Scientist: This site offers greasy side chains mixed in with charged ones, spread over helices and loops. How does a binder cover the nonpolar parts while keeping the polar groups satisfied? The target is a DUF3791 domain-containing protein from Bacillota, possibly just one domain of it, and the binder is a nanobody.

Target sequence: MSEQKKKIGFTVACVNEFAQQHNLSIQESFRYLFQFKGIAFIKENYEVEHTLDFGTIVEDLGILCRKNGGVL

Starting nanobody: QVQLVESGGGLVQAGGSLRLSCAASGFTPSLFGINWFRRAPGKEREFVAAINLRTGTAYYTDSVQGRFTISRDHAKNTVSLQMNSLRPEDTAVYYCAALRFWGGEINIYWGQGTRVTVSA

In silico complex, binder last:
Amino acid sequence: MSEQKKKIGFTVACVNEFAQQHNLSIQESFRYLFQFKGIAFIKENYEVEHTLDFGTIVEDLGILCRKNGGVL
Amino acid sequence: QVQLVESGGGLVQAGGSLRLSCAASGFTPSLFGINWFRRAPGKEREFVAAINLRTGTAYYTDSVQGRFTISRDHAKNTVSLQMNSLRPEDTAVYYCAALRFWGGEINIYWGQGTRVTVSA
Repeated sequence: MSEQKKKIGFTVACVNEFAQQHNLSIQESFRYLFQFKGIAFIKENYEVEHTLDFGTIVEDLGILCRKNGGVL
Repeated sequence: QVQLVESGGGLVQAGGSLRLSCAASGFTPSLFGINWFRRAPGKEREFVAAINLRTGTAYYTDSVQGRFTISRDHAKNTVSLQMNSLRPEDTAVYYCAALRFWGGEINIYWGQGTRVTVSA
């Protein structure tokens, strides 16, 4: 599987897991993460984040997004 | 029309307490969450506390953890920030912000702010 496909698959998994943990639709989760720099964070930190469990990943996303104006 | 109104600010001595309120009106669809930010003189706005209105989960910045409590009224149109053990460095204008999903977008709304001054 290409490196690009691995990164896309990981990003999709993060969006889904964030949605589940915060009681959001997938669309809401994606829009939220996109707006508050969560998607950029996933892409920029793939090498570390893809090695972590999703609970830790969702926590990292929460912290990052709240610093950028989010509330989740 | 969406409005947020903060109240409860004032002057208090260090070690004291204040309770801020954020009243939201005009939100026909449910909100995602409400947060509190603050801006101290000469500094950028910083995150203080947030509540996920769909799960009830609260989040705090490290410097207020254990001292501040964010909670919602069961009417879901008001969120409060109980501030205990206040310190001079908590002096700031406190803003509430609300997020909702509307028209396929995340929409953020800010209040006008309420001033909190903590004297030594």

Colleague: We can compare each mutant with the baseline, the best design so far. All structures and binding effects here are computed, and none is measured. Numbering runs sequentially along each chain, without an antibody scheme, and mutations are always in the nanobody.

Scientist: What does F32R/G33F/I51F do, across CDR1 and CDR2?

Colleague: Its predicted effect is negative. In the baseline, F32 rests against target L24 and E28, while G33 and I51 only graze target V71. Two added rings might crowd that area, but the mutant has no reliable bound structure to confirm this.

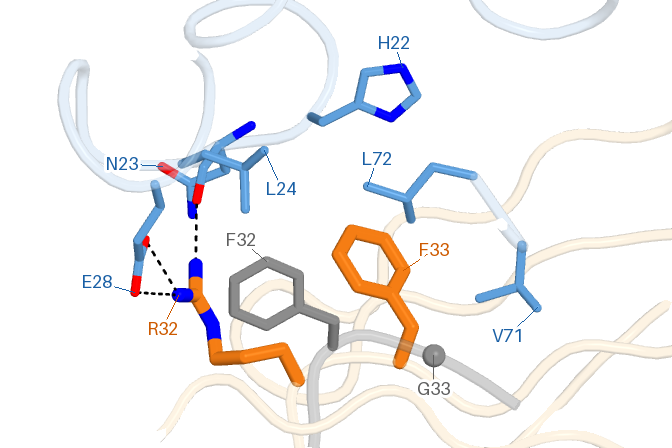
F32R and G33F near target L24, E28 and V71, with old side chains gray, new ones orange and target residues blue. Throughout, dashed lines are the polar contacts of just the one model drawn; the description keeps to bonds found in a majority of the models.

Scientist: And T55V/Y59F/F101V, in CDR2 and CDR3?

Colleague: The prediction is strongly negative. T55 ordinarily meets target H22, Y59 lies against target R66 and L72, and F101 covers target Q27, E28 and R31. Two hydroxyls and a ring disappear together, so I cannot single out one loss, and the new contacts are uncertain.

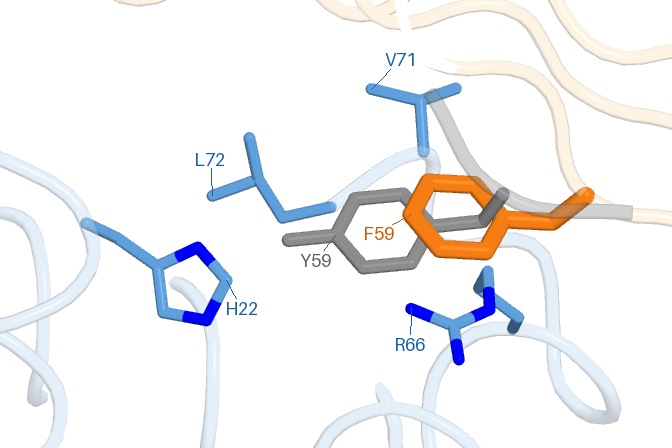
Y59F beside target H22, R66, V71 and L72.

Scientist: How about G33M/N35Y/Y59R?

Colleague: A large negative effect is predicted. N35 in CDR1 hydrogen-bonds to the backbone of target G70 and touches V71. Tyrosine may be too bulky there, and arginine at 59 could repel target R66. Without a dependable pose, both ideas remain inferences.

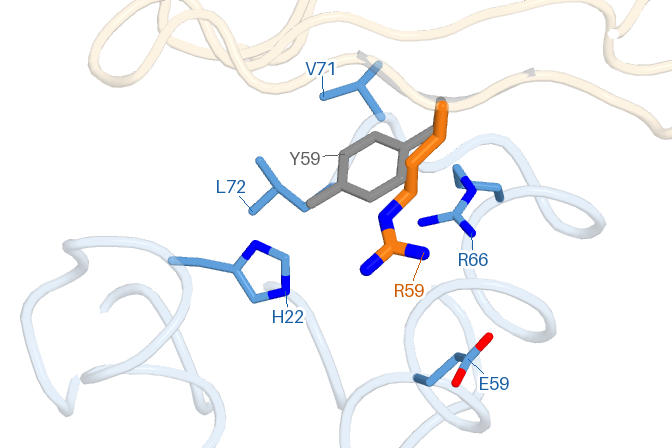
Y59R, overlaid on the baseline pose, near target E59, R66 and L72.

Scientist: What about the more conservative N35Q/F101L?

Colleague: That comes out negative. Glutamine keeps the amide but lengthens its tether, perhaps spoiling the bond to target G70, while leucine offers target Q27, E28 and R31 less surface than a ring. Where they actually settle is unresolved.

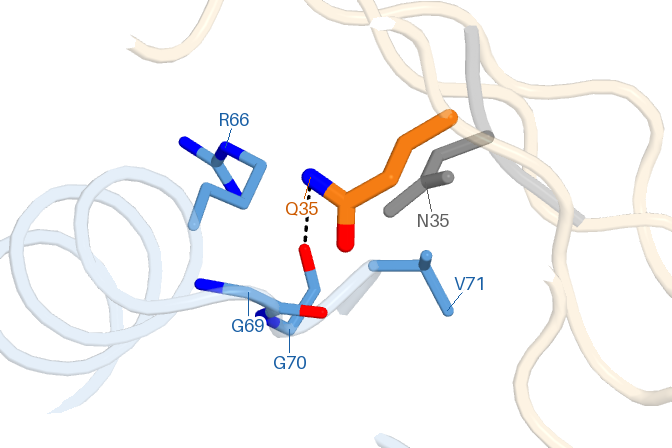
N35Q beside target G69, G70 and V71.

Scientist: And L99I alone, in CDR3?

Colleague: The predicted effect is strongly negative. L99 sits against the hydrophobic target residues Y32, F36 and V71. Isoleucine branches closer to the backbone, which may fit poorly among this baseline's side chains, though no trustworthy pose shows how.

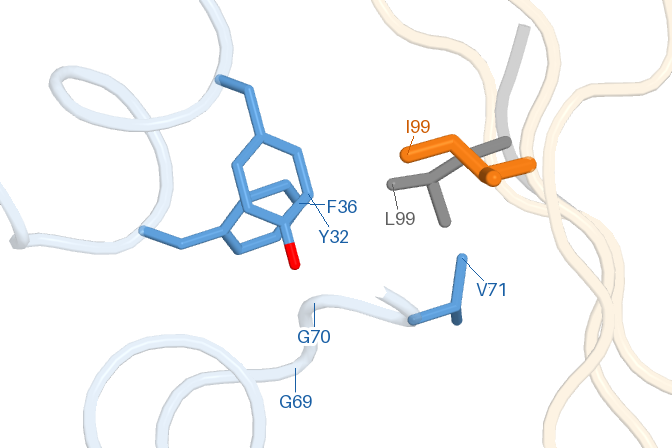
L99I among target Y32, F36 and V71.

Scientist: What happens with R54Y in CDR2?

Colleague: It has a sharply negative predicted effect. R54 forms a salt bridge with target E28, which neutral tyrosine cannot replace. That is a plausible cause, although the mutant's placement is uncertain.

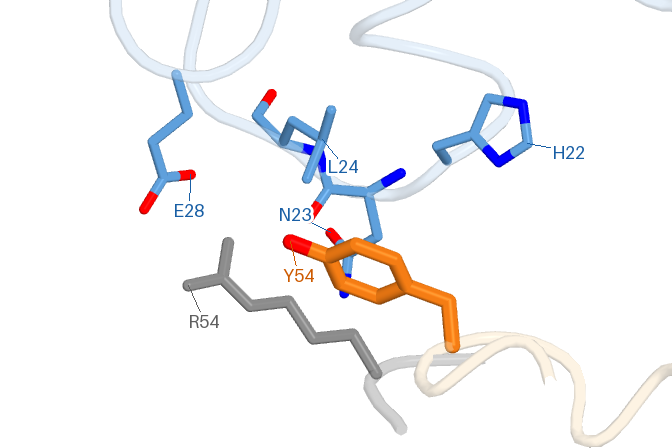
R54Y, overlaid on the baseline pose, near target H22, N23, L24 and E28.

Scientist: What does F32L do?

Colleague: The predicted effect is positive, and this mutant becomes the baseline. Where phenylalanine presses against target L24 and E28, leucine only brushes those two, along with V71 and L72. A smaller hydrophobic group may fit more easily, but such light contacts do not explain the gain by themselves.

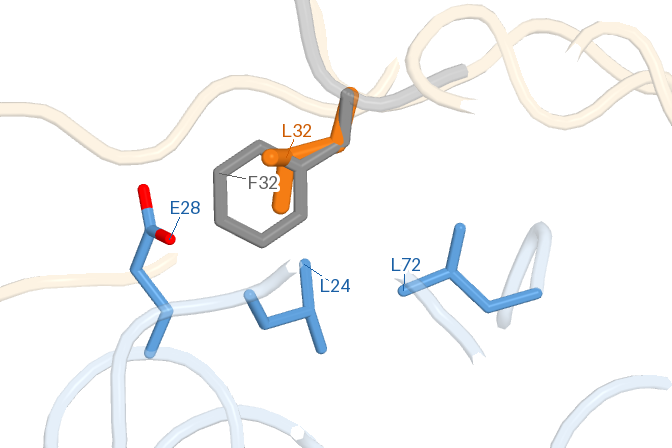
F32L near target L24, E28 and L72.

Scientist: With L32 in place, how does F101W fare?

Colleague: The effect is negative in the prediction, so F101 stays. Tryptophan meets the same target residues, Q27, E28 and R31. Its larger ring finds no new partner, and the contacts leave the penalty unexplained.

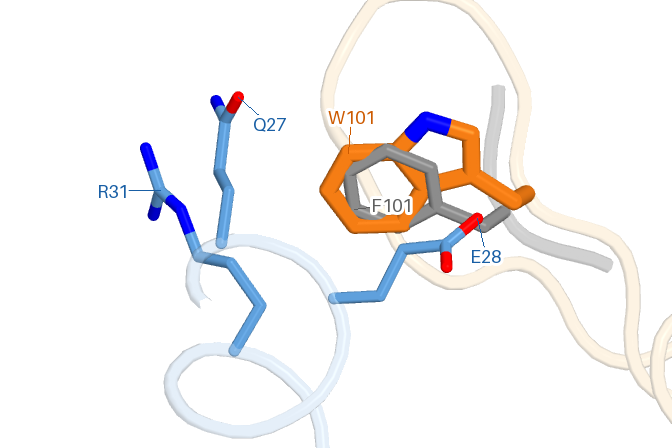
F101W beside target Q27, E28 and R31.

Scientist: And L32W/G104D/I108S, in CDR1 and CDR3?

Colleague: Together they have a strongly negative predicted effect, with no clear bound arrangement. Tryptophan puts bulk back at 32, aspartate adds charge where G104 skims target Q27 and R31, and serine removes the hydrocarbon that I108 lays against target F36. Any of these could contribute.

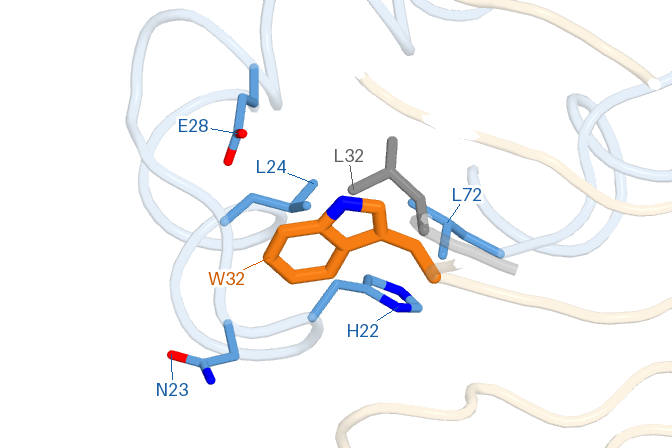
L32W near target H22, L24, E28 and L72.

Scientist: What about A50I/I108S, in CDR2 and CDR3?

Colleague: This pair is predicted to be positive, and both mutations carry forward. I50 keeps alanine's contact with target V71 and also reaches R66, while S108 lets go of target F36. Elsewhere, R54 gains a backbone hydrogen bond with target N23 and contact with L24, and Y59 hydrogen-bonds to target R66. In exchange, N35 loses target G70 and V71, and framework F37 loses target G69. The interface seems to shift, and neither mutation can take sole credit.

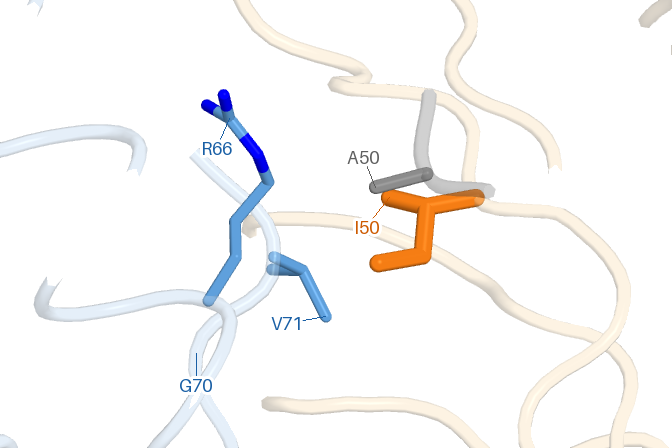
A50I beside target R66, G70 and V71.

Scientist: From there, what does I50A/L99I/I106V do?

Colleague: Its predicted effect is positive, making it the baseline. A50 retains target V71 but releases R66. I99 touches target F36 and V71, dropping leucine's contact with G70. V106 in CDR3 covers target R31, Y32, Q35 and F36 as isoleucine does, without the backbone hydrogen bond to Q35. L32 now settles against target Y32, V71 and L72, while N52 loses its hydrogen bond to target H22, and R54 leaves target N23 and L24.

Notice that L99I alone is strongly negative in the starting design. Perhaps the smaller residues now at 32, 106 and 108 make room for its shape, or other gains outweigh its cost.

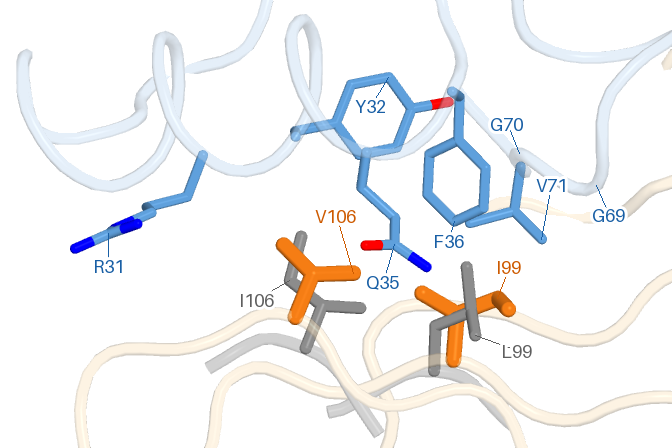
I106V and L99I near target R31, Y32, Q35, F36 and V71.

Scientist: How about E105N in CDR3?

Colleague: The predicted effect is essentially neutral, and the baseline keeps E105. Glutamate has no lasting target contact, and asparagine only grazes target R31, so this position probably contributes little.

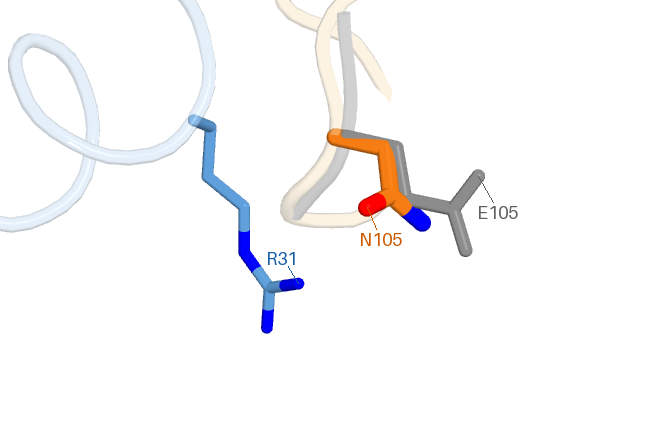
E105N near target R31.

Scientist: And Y59M?

Colleague: Here the prediction is strongly negative. Y59 spans target R66 and L72, and flexible methionine lacks both its flat ring and its hydroxyl. The mutant cannot be placed reliably, but this single mutation suggests that hydrophobicity alone is insufficient here.

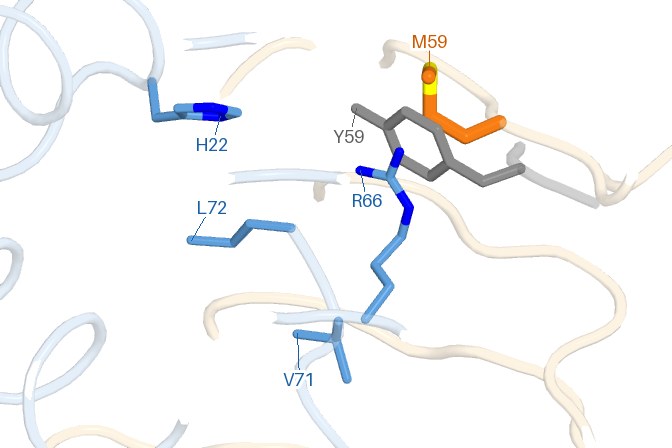
Y59M beside target H22, R66, V71 and L72.

Scientist: What does N52T do in CDR2?

Colleague: A negative effect is predicted. N52 rests on target L72, whereas threonine makes only glancing contact with V71 and L72. The nanobody's L32 also loses both of those partners, although R54 gains a hydrogen bond to the backbone of target H22. The shorter, branched side chain may loosen the packing around it.

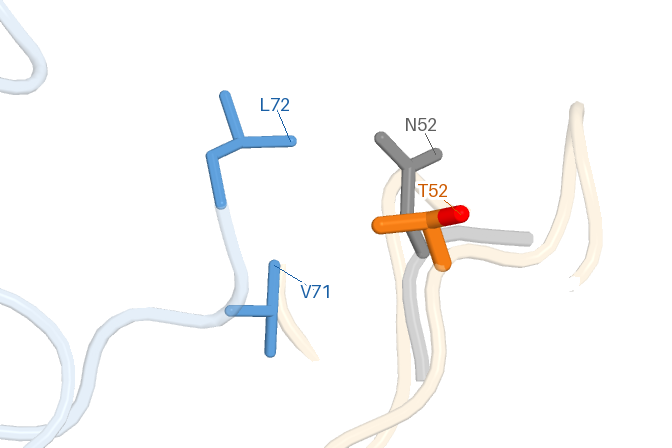
N52T near target V71 and L72.

Scientist: What about I51L/F101E?

Colleague: That pair comes out strongly negative. I51 hardly reaches target V71, but F101 in this baseline lies against target L24, E28 and Y32. Glutamate would remove the ring and bring negative charge near E28. I suspect that matters more, but the mutations are not separated and the pose is uncertain.

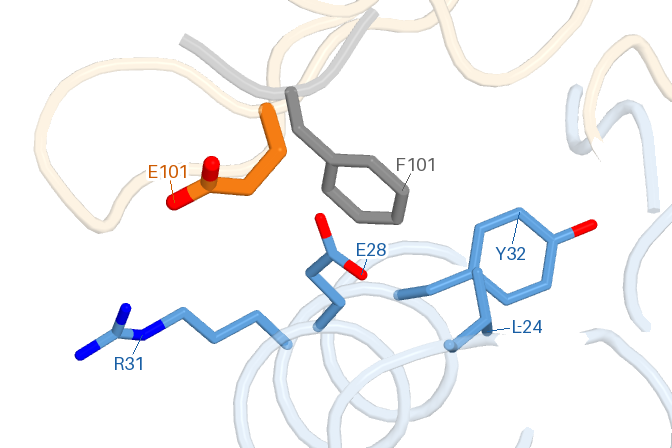
F101E among target L24, E28, R31 and Y32.

Scientist: And L32F/T57R?

Colleague: The predicted effect is large and negative. Phenylalanine may overfill the space that L32 occupies against target Y32, V71 and L72. T57 in CDR2 has no stable target partner, yet arginine adds length and charge there, and no convincing structure distinguishes the two explanations.

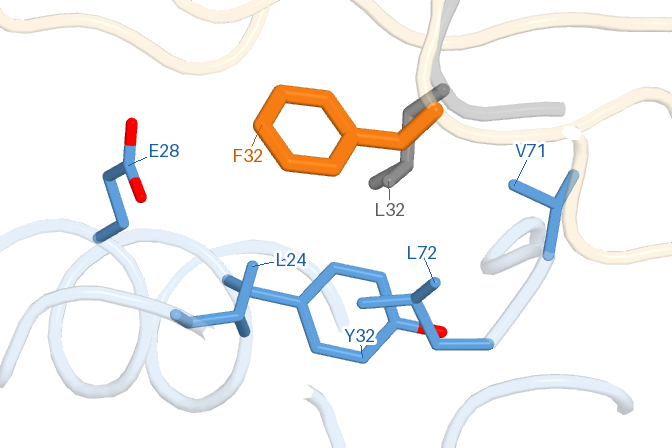
L32F near target Y32, V71 and L72.

Scientist: Which design ranks highest overall?

Colleague: The one carrying F32L/L99I/I106V/I108S, whose predicted effect relative to the start is strongly positive. Its interface is modelled with confidence.

Its sequence: QVQLVESGGGLVQAGGSLRLSCAASGFTPSLLGINWFRRAPGKEREFVAAINLRTGTAYYTDSVQGRFTISRDHAKNTVSLQMNSLRPEDTAVYYCAAIRFWGGEVNSYWGQGTRVTVSA

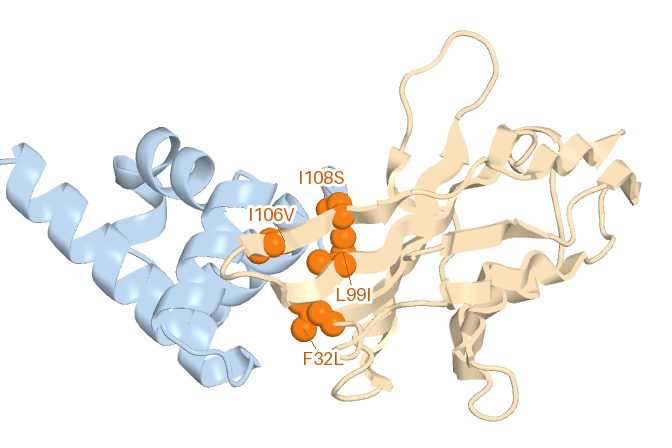
The whole final complex, with the target pale blue, the nanobody pale orange and side chains that differ from the start as orange spheres.

Scientist: So what does this target want from a binder?

Colleague: The predictions favor modestly sized aliphatic side chains over target Y32, F36, V71 and L72. The nanobody supplies L32, I99 and V106, with A50 alongside. Only leucine at 32 shows a benefit in isolation, so I99 and V106 are best treated as part of a combination.

Around that patch, they favor aromatic rings: tyrosine at 59 against target R66 and L72, and phenylalanine at 101 against target L24, E28 and Y32. Short amides suit the target's terminal loop, where N52 touches L72 and, in the final model, N35 hydrogen-bonds to the backbone of G69 and G70. Framework F37 meets target K67 and G69, and F47 meets target R66, though neither is varied. Position 105 looks permissive, and 108 need not touch the target.

The predictions argue against methionine at 59, tryptophan at 101, threonine at 52 and trading arginine for tyrosine at 54. Less directly, from combined mutations, they also discourage bulky residues at 32, 33 and 35, and smaller or acidic ones at 101.